# Changing an antibody against a dinoflagellate sulfhydryl oxidase

The target was a sulfhydryl oxidase, or possibly one domain of it, from the dinoflagellates (Dinophyceae). The site spanned helices and loops, with a mix of charged and nonpolar side chains. The binder was an antibody Fv, the paired variable domains of a heavy and a light chain.

Target sequence: MASLAETNETKDICGAQWLLLWSTAAYAPENPSKDDKVALDIFFNKFQDLCRHGPYAQGYSNALRDHGPAPTSSRRELMLWLCMAENRCRTTAGLATIRCRYSDLMSRWRYADGYL

Starting design: VH: DVQLQESGPSLVKPSQTLSLTCSVTGDEIFFWSWSWIRKFPGNRLEYMGYVGLAGSQEYNPSLKSRISITRDTSKNQYYLDLNSVTTEDTATYYCANGAAKYWGQGTLVTVSA VL: DIVLTQSPATLSVTPGNSVSLSCRASQSVFNNSHWYQQKSHESPRLLIKFATELESGIPSRFSGSGSGTDFTLSINSVETEDFGMYFCQQYRLDEYTFGGGTKLEIK

Here is the predicted structure of the unmutated complex.
């Protein structure tokens, strides 16, 4: 099942947004330092949802509003939170959800050859 | 949609463990984070901590040595255990979702001999 | 360690007048400031989220403003049902804190 990021056409702002969100989460430190937590908090919790049209418009913003902030405690928590946020969008759009397993998410979004 | 309900004893003796249950309907606790918050007699609110999706907990540093928040997804419940209570732990205890958008009704717990 | 300082501690007002409640953060919380109302014997009720966004079902006489460290809750034409406690709250860096509260009471 393709992630929202995998629909990235040249003019696909929603796909571009999700590609950025997933890439940033997957390359976050496993156990963020204090400075890393500040940077991740600003990025994920101040991120302005660019997706304004379509069945999952404002989906990232709505996840923050309804369920609380993206965690900065670990990459594991952050990745799982982001998966649940995507699944909220997918459910709203009538799409099948994706499995929120950390090992699967890491394999999908971080280079397979190096970073576990 | 989402409803939370606290349950547990209303009276606990000093040095004992205060144990409370939050029952959740309208959402599954496996998803997202779930919190405990308390209100002291002087109308001060204190955030106590939460349990998150990965099973991680984040606790108020002032309580970290004696608090435990756990969950049982099969019962759709999560729990507060506060060890070694004193009269200063007398408060109304609330469960709430991670955004603090949905709150339980609150339960008054008195700590006295 | 983010501290929220609310002022005044108590605000006496005649119904029909407008009021503003202040919340100051010890460091920037951007727009992660939220406002709650708590009446006697009730659970806290979310009024304003993300500094300025009115929660669904909350009367339009409530509004929020501010960003960074200084936040204001305004109540236009206070009604008798509005008396009670008001709390600001922030959640940044996995840290959830409440301000000390402002008691709104009848003058």
């Amino acid at each position: 099942m393709a992630s929202l990021a995998e629909t990235n056409e040249t003019k696909d702002i929603c796909g571009a947004q999700w590609l950025l969100l997933w890439s940033t989460a997957a390359y976050a430190p496993e156990n963020p330092s204090k400075d890393d937590k500040v940077a991740l908090d600003i990025f994920f919790n101040k991120f302005q949802d660019l997706c304004r049209h379509g069945p999952y418009a404002q989906g990232y913003s709505n996840a923050l509003r309804d369920h609380g902030p993206a965690p900065t405690s670990s990459r594991r928590e952050l990745m799982l939170w982001l998966c649940m946020a995507e699944n909220r969008c997918r459910t709203t759009a009538g799409l099948a959800t994706i499995r929120c397993r950390y090992s699967d998410l890491m394999s999908r979004w971080r280079y397979a050859d190096g970073y576990l | 949609d989402v409803q939370l309900q606290e349950s547990g004893p209303s009276l606990v003796k000093p040095s004992q463990t205060l144990s409370l249950t939050c029952s959740v309907t309208g959402d599954e606790i496996f998803f997202w984070s779930w919190s405990w918050i308390r209100k002291f007699p002087g109308n001060r609110l204190e955030y106590m901590g939460y349990v998150g999706l990965a099973g991680s907990q984040e606790y108020n540093p002032s309580l970290k040595s004696r608090i435990s928040i756990t969950r049982d997804t099969s019962k759709n419940q999560y729990y507060l255990d506060l060890n070694s209570v004193t009269t200063e732990d007398t408060a109304t205890y609330y469960c709430a979702n991670g955004a603090a958008k949905y709150w339980g009704q609150g339960t008054l717990v008195t700590v006295s001999a | 360690d983010i501290v929220l300082t609310q002022s005044p501690a108590t605000l006496s007002v005649t119904p029909g007048n407008s009021v503003s409640l202040s919340c100051r953060a010890s460091q920037s919380v951007f727009n992660n400031s939220h406002w709650y109302q708590q009446k006697s014997h009730e659970s806290p009720r979310l009024l304003i989220k993300f500094a300025t966004e009115l929660e669904s079902g909350i009367p339009s006489r409530f509004s929020g403003s501010g960003s960074g460290t200084d936040f204001t809750l305004s109540i236009n034409s206070v009604e008798t049902e509005d008396f009670g406690m008001y709390f600001c709250q922030q959640y940044r860096l996995d840290e959830y804190t409440f301000g000390g509260g402002t008691k709104l009471e009848i003058k």

Residues are numbered sequentially along each chain, not by an antibody numbering scheme. The target's helices contributed K37, V38, D41, L64 to H67, R76, E77, L80, W81, M84 and R88 to the site, and its loops added K46, G68, P69 and P71 to S73.

All structures and binding effects here were computed by a model, not measured. Each step was compared with the working design, the best so far, and its changes were kept only if they improved on it.

## Step 1: Heavy-chain F to N at position 31, light-chain Y to F at position 96

By the model, this pair was far more likely to bind, and it became the working design.

In CDR-H1, F31 had rested against target M84, which the smaller, polar N only grazed. In CDR-L3, Y96 had met target P69, but F, lacking the hydroxyl, made no lasting contact. Heavy-chain L53 gained a backbone hydrogen bond to target E77, while heavy-chain W32 lost several interactions. These mostly thinner contacts did not explain the gain, and neither change could be credited alone.

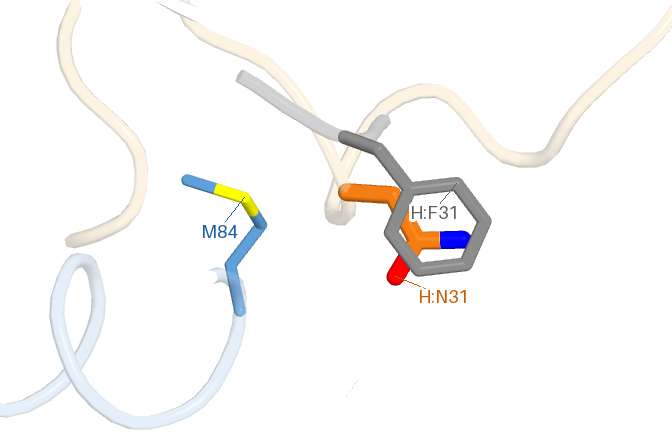
Heavy-chain F to N at position 31 beside target M84, with the old side chain gray, the new one orange and target residues blue. Each close-up shows one of several predicted models, with close polar atoms joined by dashes; the discussion ignores those that don't recur across predictions.

## Step 2: Light-chain F to I at position 50, light-chain L to S at position 93

The model judged this variant far less likely to bind, and it was dropped.

F50 in CDR-L2 had lain against target L64 and R65, whereas I only brushed Q48. L93 in CDR-L3 had covered target K37, V38 and D41, but S scarcely reached D41 and T72. Both changes gave up nonpolar surface, a plausible cause of the loss.

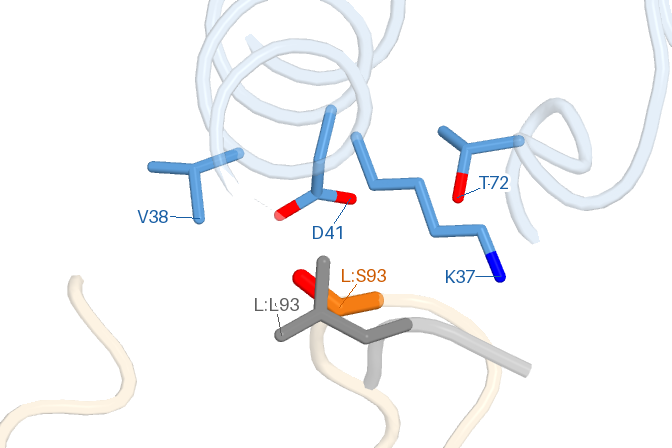
Light-chain L to S at position 93, with target K37, V38, D41 and T72.

## Step 3: Light-chain Y to E at position 91

This change made binding more likely in the model and was carried forward.

Both Y and E at this CDR-L3 position sat against target P69, and the new charge formed no salt bridge. Heavy-chain W32, N97 and A99 gained contacts with target D66 or H67, while heavy-chain L53 lost M84. The benefit may therefore have been indirect, through a small shift in how the loops settled.

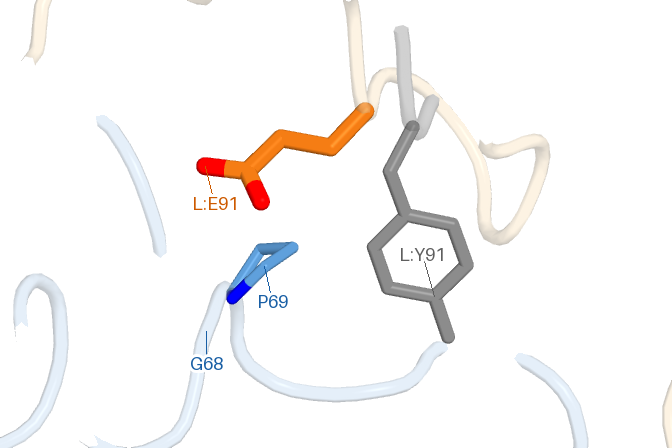
Light-chain Y to E at position 91, with target G68 and P69.

## Step 4: Heavy-chain K to R at position 101, light-chain F to S at position 30

Together these gave a design the model rated more likely to bind, so both were kept.

In CDR-H3, K101 had formed a salt bridge with target D66. R instead hydrogen-bonded to the backbone of R65. In CDR-L1, F30 had leaned on target I42 and K46, and S replaced that with a hydrogen bond to K46. The new bonds may have outweighed contacts lost elsewhere, including a salt bridge from light-chain E55 to target R65.

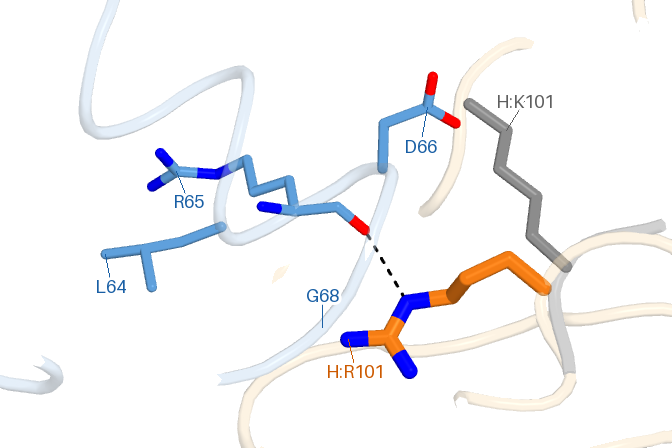
Heavy-chain K to R at position 101, with target L64, R65, D66 and G68.

## Step 5: Light-chain F to W at position 50, light-chain D to L at position 94

Binding became far less likely by the model, and the working design stood.

The larger W50 met target L64 in place of R65. In CDR-L3, D94 had hydrogen-bonded to target T72 and the backbone of T72 and S73. L lay against P69 and P71, but its side chain could make no such bonds. Losing that polar attachment probably contributed, though the two changes were not separated.

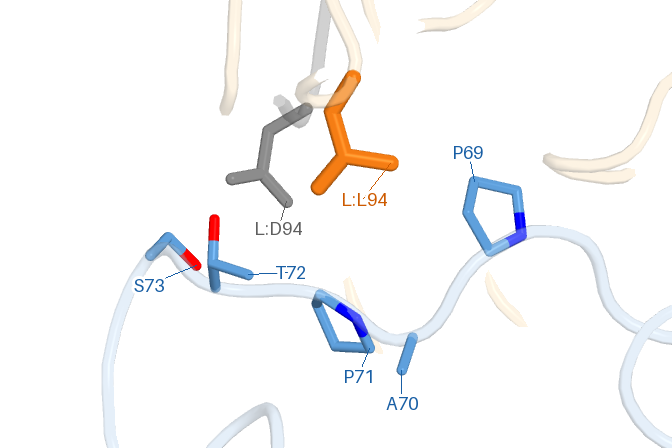
Light-chain D to L at position 94, with target P69 through S73.

## Step 6: Heavy-chain R to S at position 101, light-chain F to W at position 96

The model found this pair far less likely to bind, and neither change was kept.

R101 had reached the backbone of target R65, and F96 by now rested on P69. The variant could not be placed reliably, so its contacts were unknown. S may have been too short, or W too bulky.

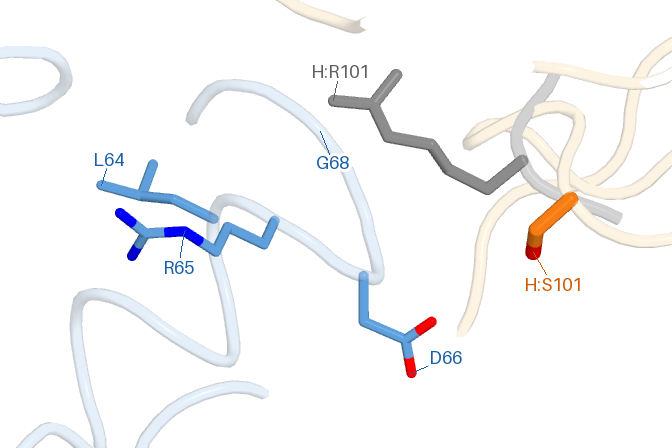
Heavy-chain R to S at position 101, overlaid on the working design's pose, with target L64, R65, D66 and G68.

## Step 7: Heavy-chain G to D at position 55, light-chain L to K at position 93

This variant was rejected as far less likely to bind, according to the model.

G55 in CDR-H2 had hydrogen-bonded through its backbone to target E77, and L93 had touched V38 and D41. No dependable complex emerged. D may have been repelled by the acidic E77, while K put a charge where a nonpolar side chain had fitted.

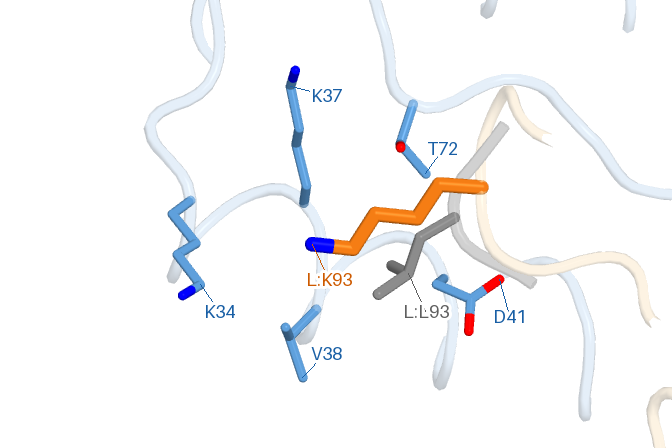
Light-chain L to K at position 93, overlaid on the working design's pose, with target K34, K37, V38, D41 and T72.

## Step 8: Heavy-chain W to N at position 32, light-chain N to Q at position 31

These changes left the antibody less likely to bind in the model and were discarded.

W32 in CDR-H1 had spread across target D66 and H67, whereas N offered a hydrogen bond to H67. In CDR-L1, lengthening N31 to Q reduced a hydrogen bond with target K46 to a glancing touch. The new bond apparently did not repay these losses.

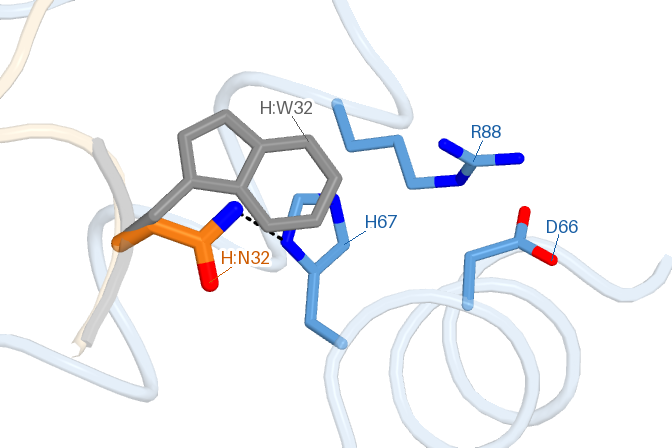
Heavy-chain W to N at position 32, with target D66, H67 and R88.

## Step 9: Heavy-chain A to W at position 54

On its own, this change made predicted binding far less likely, so A stayed.

A54 in CDR-H2 had nestled among target R76, E77 and L80, with its backbone hydrogen-bonded to E77. With W, the model found no convincing arrangement. A space that suited a methyl group probably could not hold an indole ring.

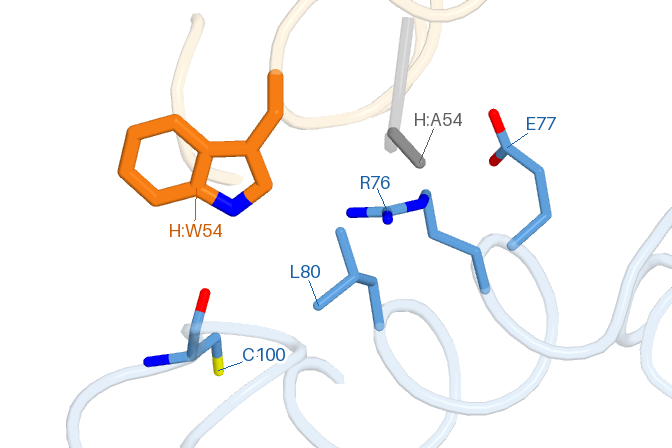
Heavy-chain A to W at position 54, overlaid on the working design's pose, with target R76, E77, L80 and C100.

## Step 10: Heavy-chain N to I at position 31, heavy-chain N to E at position 97

By the model, the result was far less likely to bind, and it was set aside.

N31 had only skimmed target H67 and M84, as had N97 in CDR-H3 with D66 and H67. The variant's placement was too uncertain to interpret. An acid near target D66 could have been unfavorable, but such light contacts explained little.

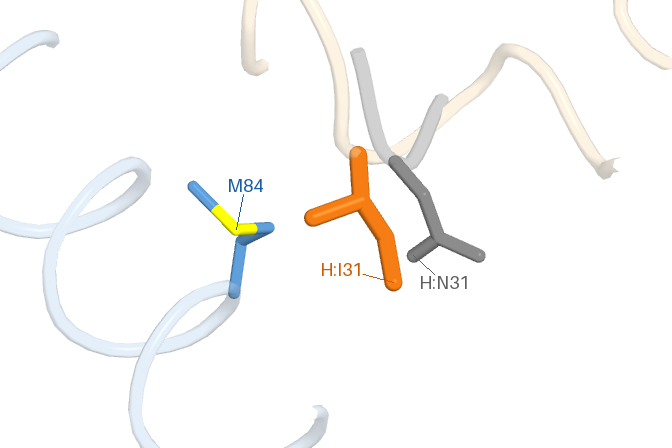
Heavy-chain N to I at position 31, overlaid on the working design's pose, with target M84.

## Step 11: Heavy-chain E to D at position 58, light-chain D to E at position 94

The model rated this variant about as likely to bind as the working design, which stayed in place.

Shortening E58 in CDR-H2 removed only a faint contact with target S73. E94 lost the bond to the S73 backbone but still hydrogen-bonded to T72 and touched P71. Keeping that attachment may explain the tolerance.

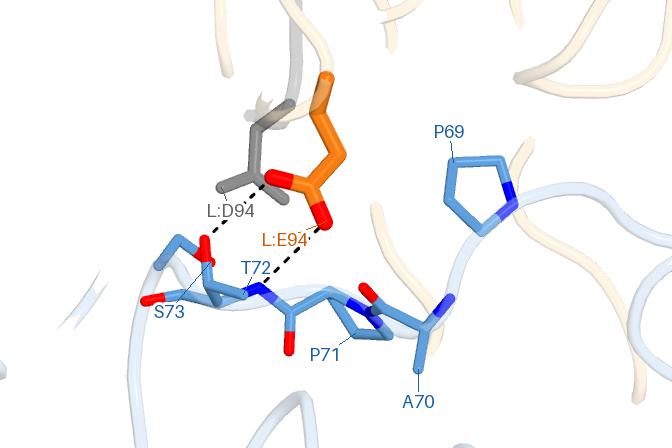
Light-chain D to E at position 94, with target P69 through S73.

## Step 12: Heavy-chain Y to L at position 102, light-chain E to Q at position 91

This pair came out less likely to bind by the model and went no further.

Y102 in CDR-H3 had both lain against target D66 and hydrogen-bonded to it, and L did neither. Q91 kept the contact with target P69. Light-chain N32 also lost its bond to target K46, and light-chain F50 left R65. Losing Y102 was the most direct explanation, though the charge at position 91 might also have mattered.

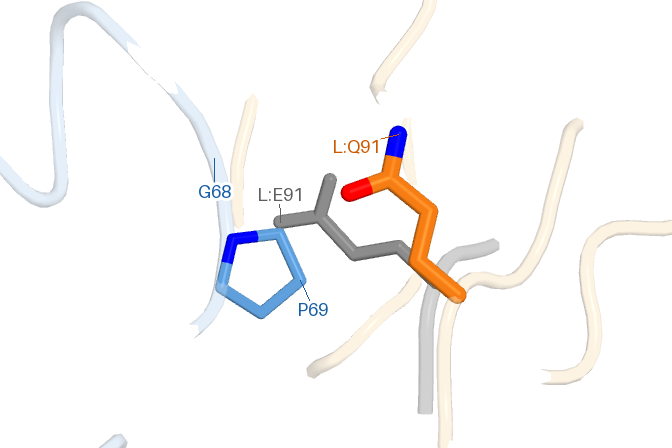
Light-chain E to Q at position 91, with target G68 and P69.

## Step 13: Heavy-chain G to S at position 52, heavy-chain A to L at position 99

With both changes, modelled binding was far less likely, and the working design was retained.

G52 in CDR-H2 had sat just within reach of target E77, and A99 in CDR-H3 beside H67 and G68. The model could not dock the variant with confidence. Both side chains grew, so crowding was possible at either spot.

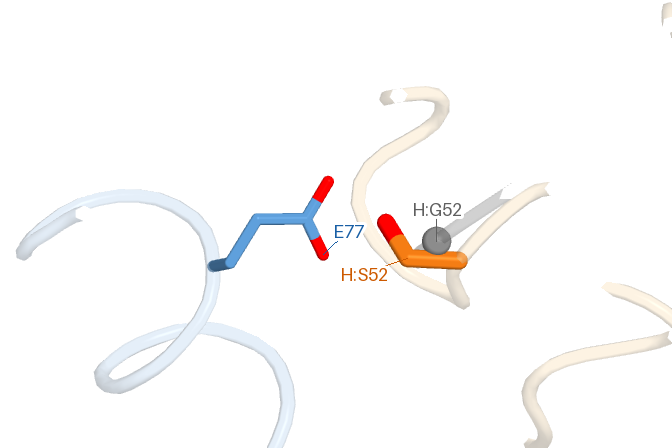
Heavy-chain G to S at position 52, overlaid on the working design's pose, with target E77.

## Step 14: Heavy-chain L to V at position 53, light-chain S to Q at position 30

The model considered this combination less likely to bind, so it was dropped.

L53 in CDR-H2 had covered target L80, W81 and M84. The shorter V kept its backbone bond to E77 but fell short of M84. Q30 touched target K46 without the hydrogen bond S had made. Heavy-chain N31 and W32 picked up contact with M84, apparently too little to compensate.

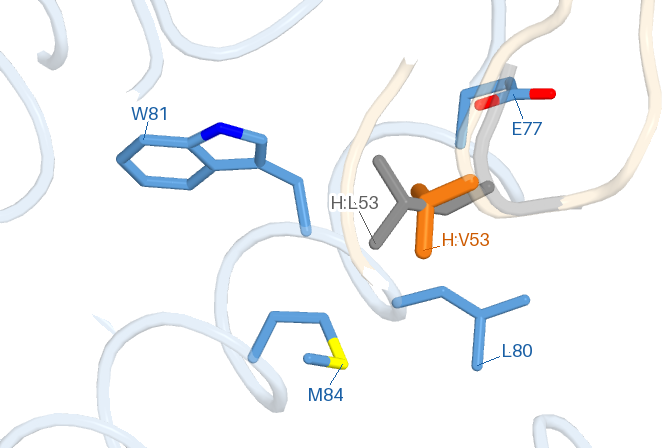
Heavy-chain L to V at position 53, with target E77, L80, W81 and M84.

## Step 15: Heavy-chain N to L at position 97

This single change was far less likely to bind in the model and was not kept.

N97 had only brushed target D66 and H67, and L made no persistent contact. That small difference did not explain so large a drop. The neutral, polar amide may have helped shape CDR-H3, which would also fit step 10.

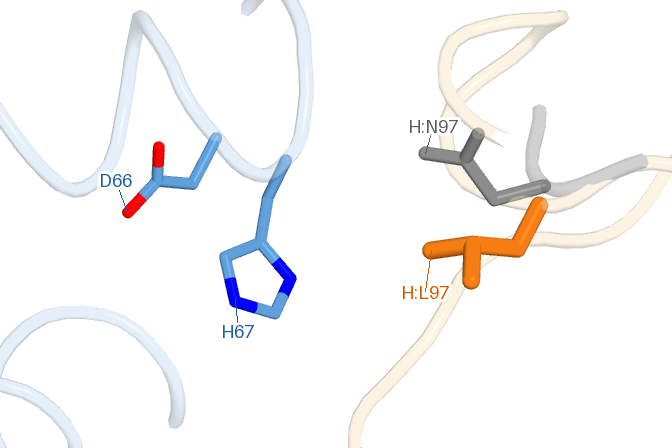
Heavy-chain N to L at position 97, with target D66 and H67.

## Step 16: Heavy-chain G to A at position 52, light-chain D to N at position 94

The modelled likelihood of binding was essentially unchanged, and so was the working design.

A52 settled against target E77, suggesting room for a methyl group where G had made little contact. N94 hydrogen-bonded to the backbone of target P69 and T72, in place of D's bonds to T72 and S73. Hydrogen bonding seemed to matter more here than charge.

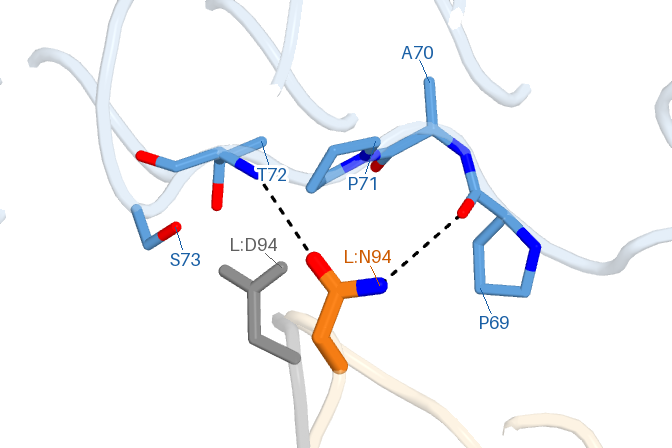
Light-chain D to N at position 94, with target P69 through S73.

## Step 17: Light-chain R to G at position 92

The model made this variant far less likely to bind, and R remained.

R92 in CDR-L3 had formed a salt bridge with target D41. With G, no trustworthy complex was predicted. The lost charge pair was the likely cause, although G could also have loosened the loop.

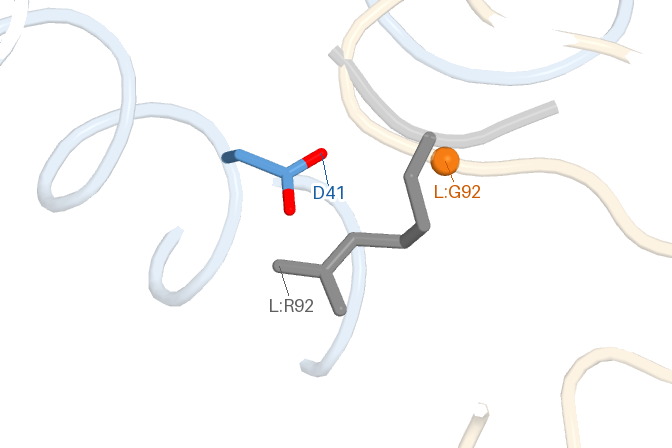
Light-chain R to G at position 92, with target D41.

## Step 18: Heavy-chain L to N at position 53, light-chain E to L at position 91

Binding was far less likely by the model, and both changes were rejected.

N53 kept the backbone bond to target E77 and contact with L80, but lost W81 and M84. L91 still met target P69, while light-chain N32 and F50 lost K46 and R65, respectively. A polar amide probably suited the greasy patch poorly, though removing E91 may have added to the cost.

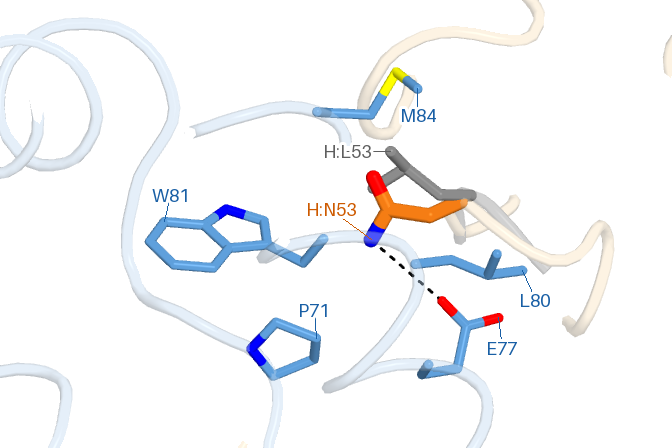
Heavy-chain L to N at position 53, with target P71, E77, L80, W81 and M84.

## The final design

The best design was the one from step 4, which the model placed confidently and rated far more likely to bind than the start. It carried heavy-chain N31 and R101 with light-chain S30, E91 and F96.

Final design: VH: DVQLQESGPSLVKPSQTLSLTCSVTGDEIFNWSWSWIRKFPGNRLEYMGYVGLAGSQEYNPSLKSRISITRDTSKNQYYLDLNSVTTEDTATYYCANGAARYWGQGTLVTVSA VL: DIVLTQSPATLSVTPGNSVSLSCRASQSVSNNSHWYQQKSHESPRLLIKFATELESGIPSRFSGSGSGTDFTLSINSVETEDFGMYFCQQERLDEFTFGGGTKLEIK

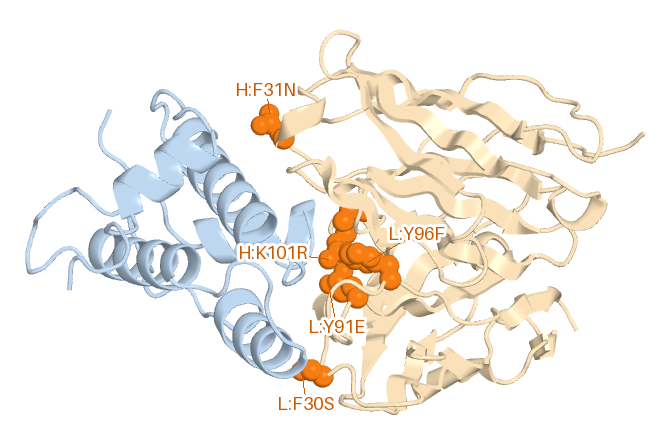
The whole final complex, with the target pale blue, the binder pale orange and side chains that differ from the start as orange spheres.

## What the predictions favor against this target

On the heavy chain, the predictions favored a compact CDR-H2, with positions 53 to 56 hydrogen-bonding to target E77, a small A54, and a nonpolar L53 long enough to span L80, W81 and M84. Aromatic W32 and Y102 met target D66, R101 reached the R65 backbone, and N97 was favored despite its slight contact.

On the light chain, they favored short polar residues at positions 30 to 32 for target K46, F50 and acidic E53 for R65, basic R92 for D41, and nonpolar L93 for V38. E91 and F96 lay against target P69, and position 94 accepted D, E or N, each hydrogen-bonding to T72.

The clearest things to avoid, each tested alone, were W at heavy-chain position 54, L at heavy-chain position 97 and G at light-chain position 92. Paired changes argued more tentatively against an acid beside target E77, polar replacements for heavy-chain L53 or light-chain L93, and a nonpolar side chain at light-chain position 94.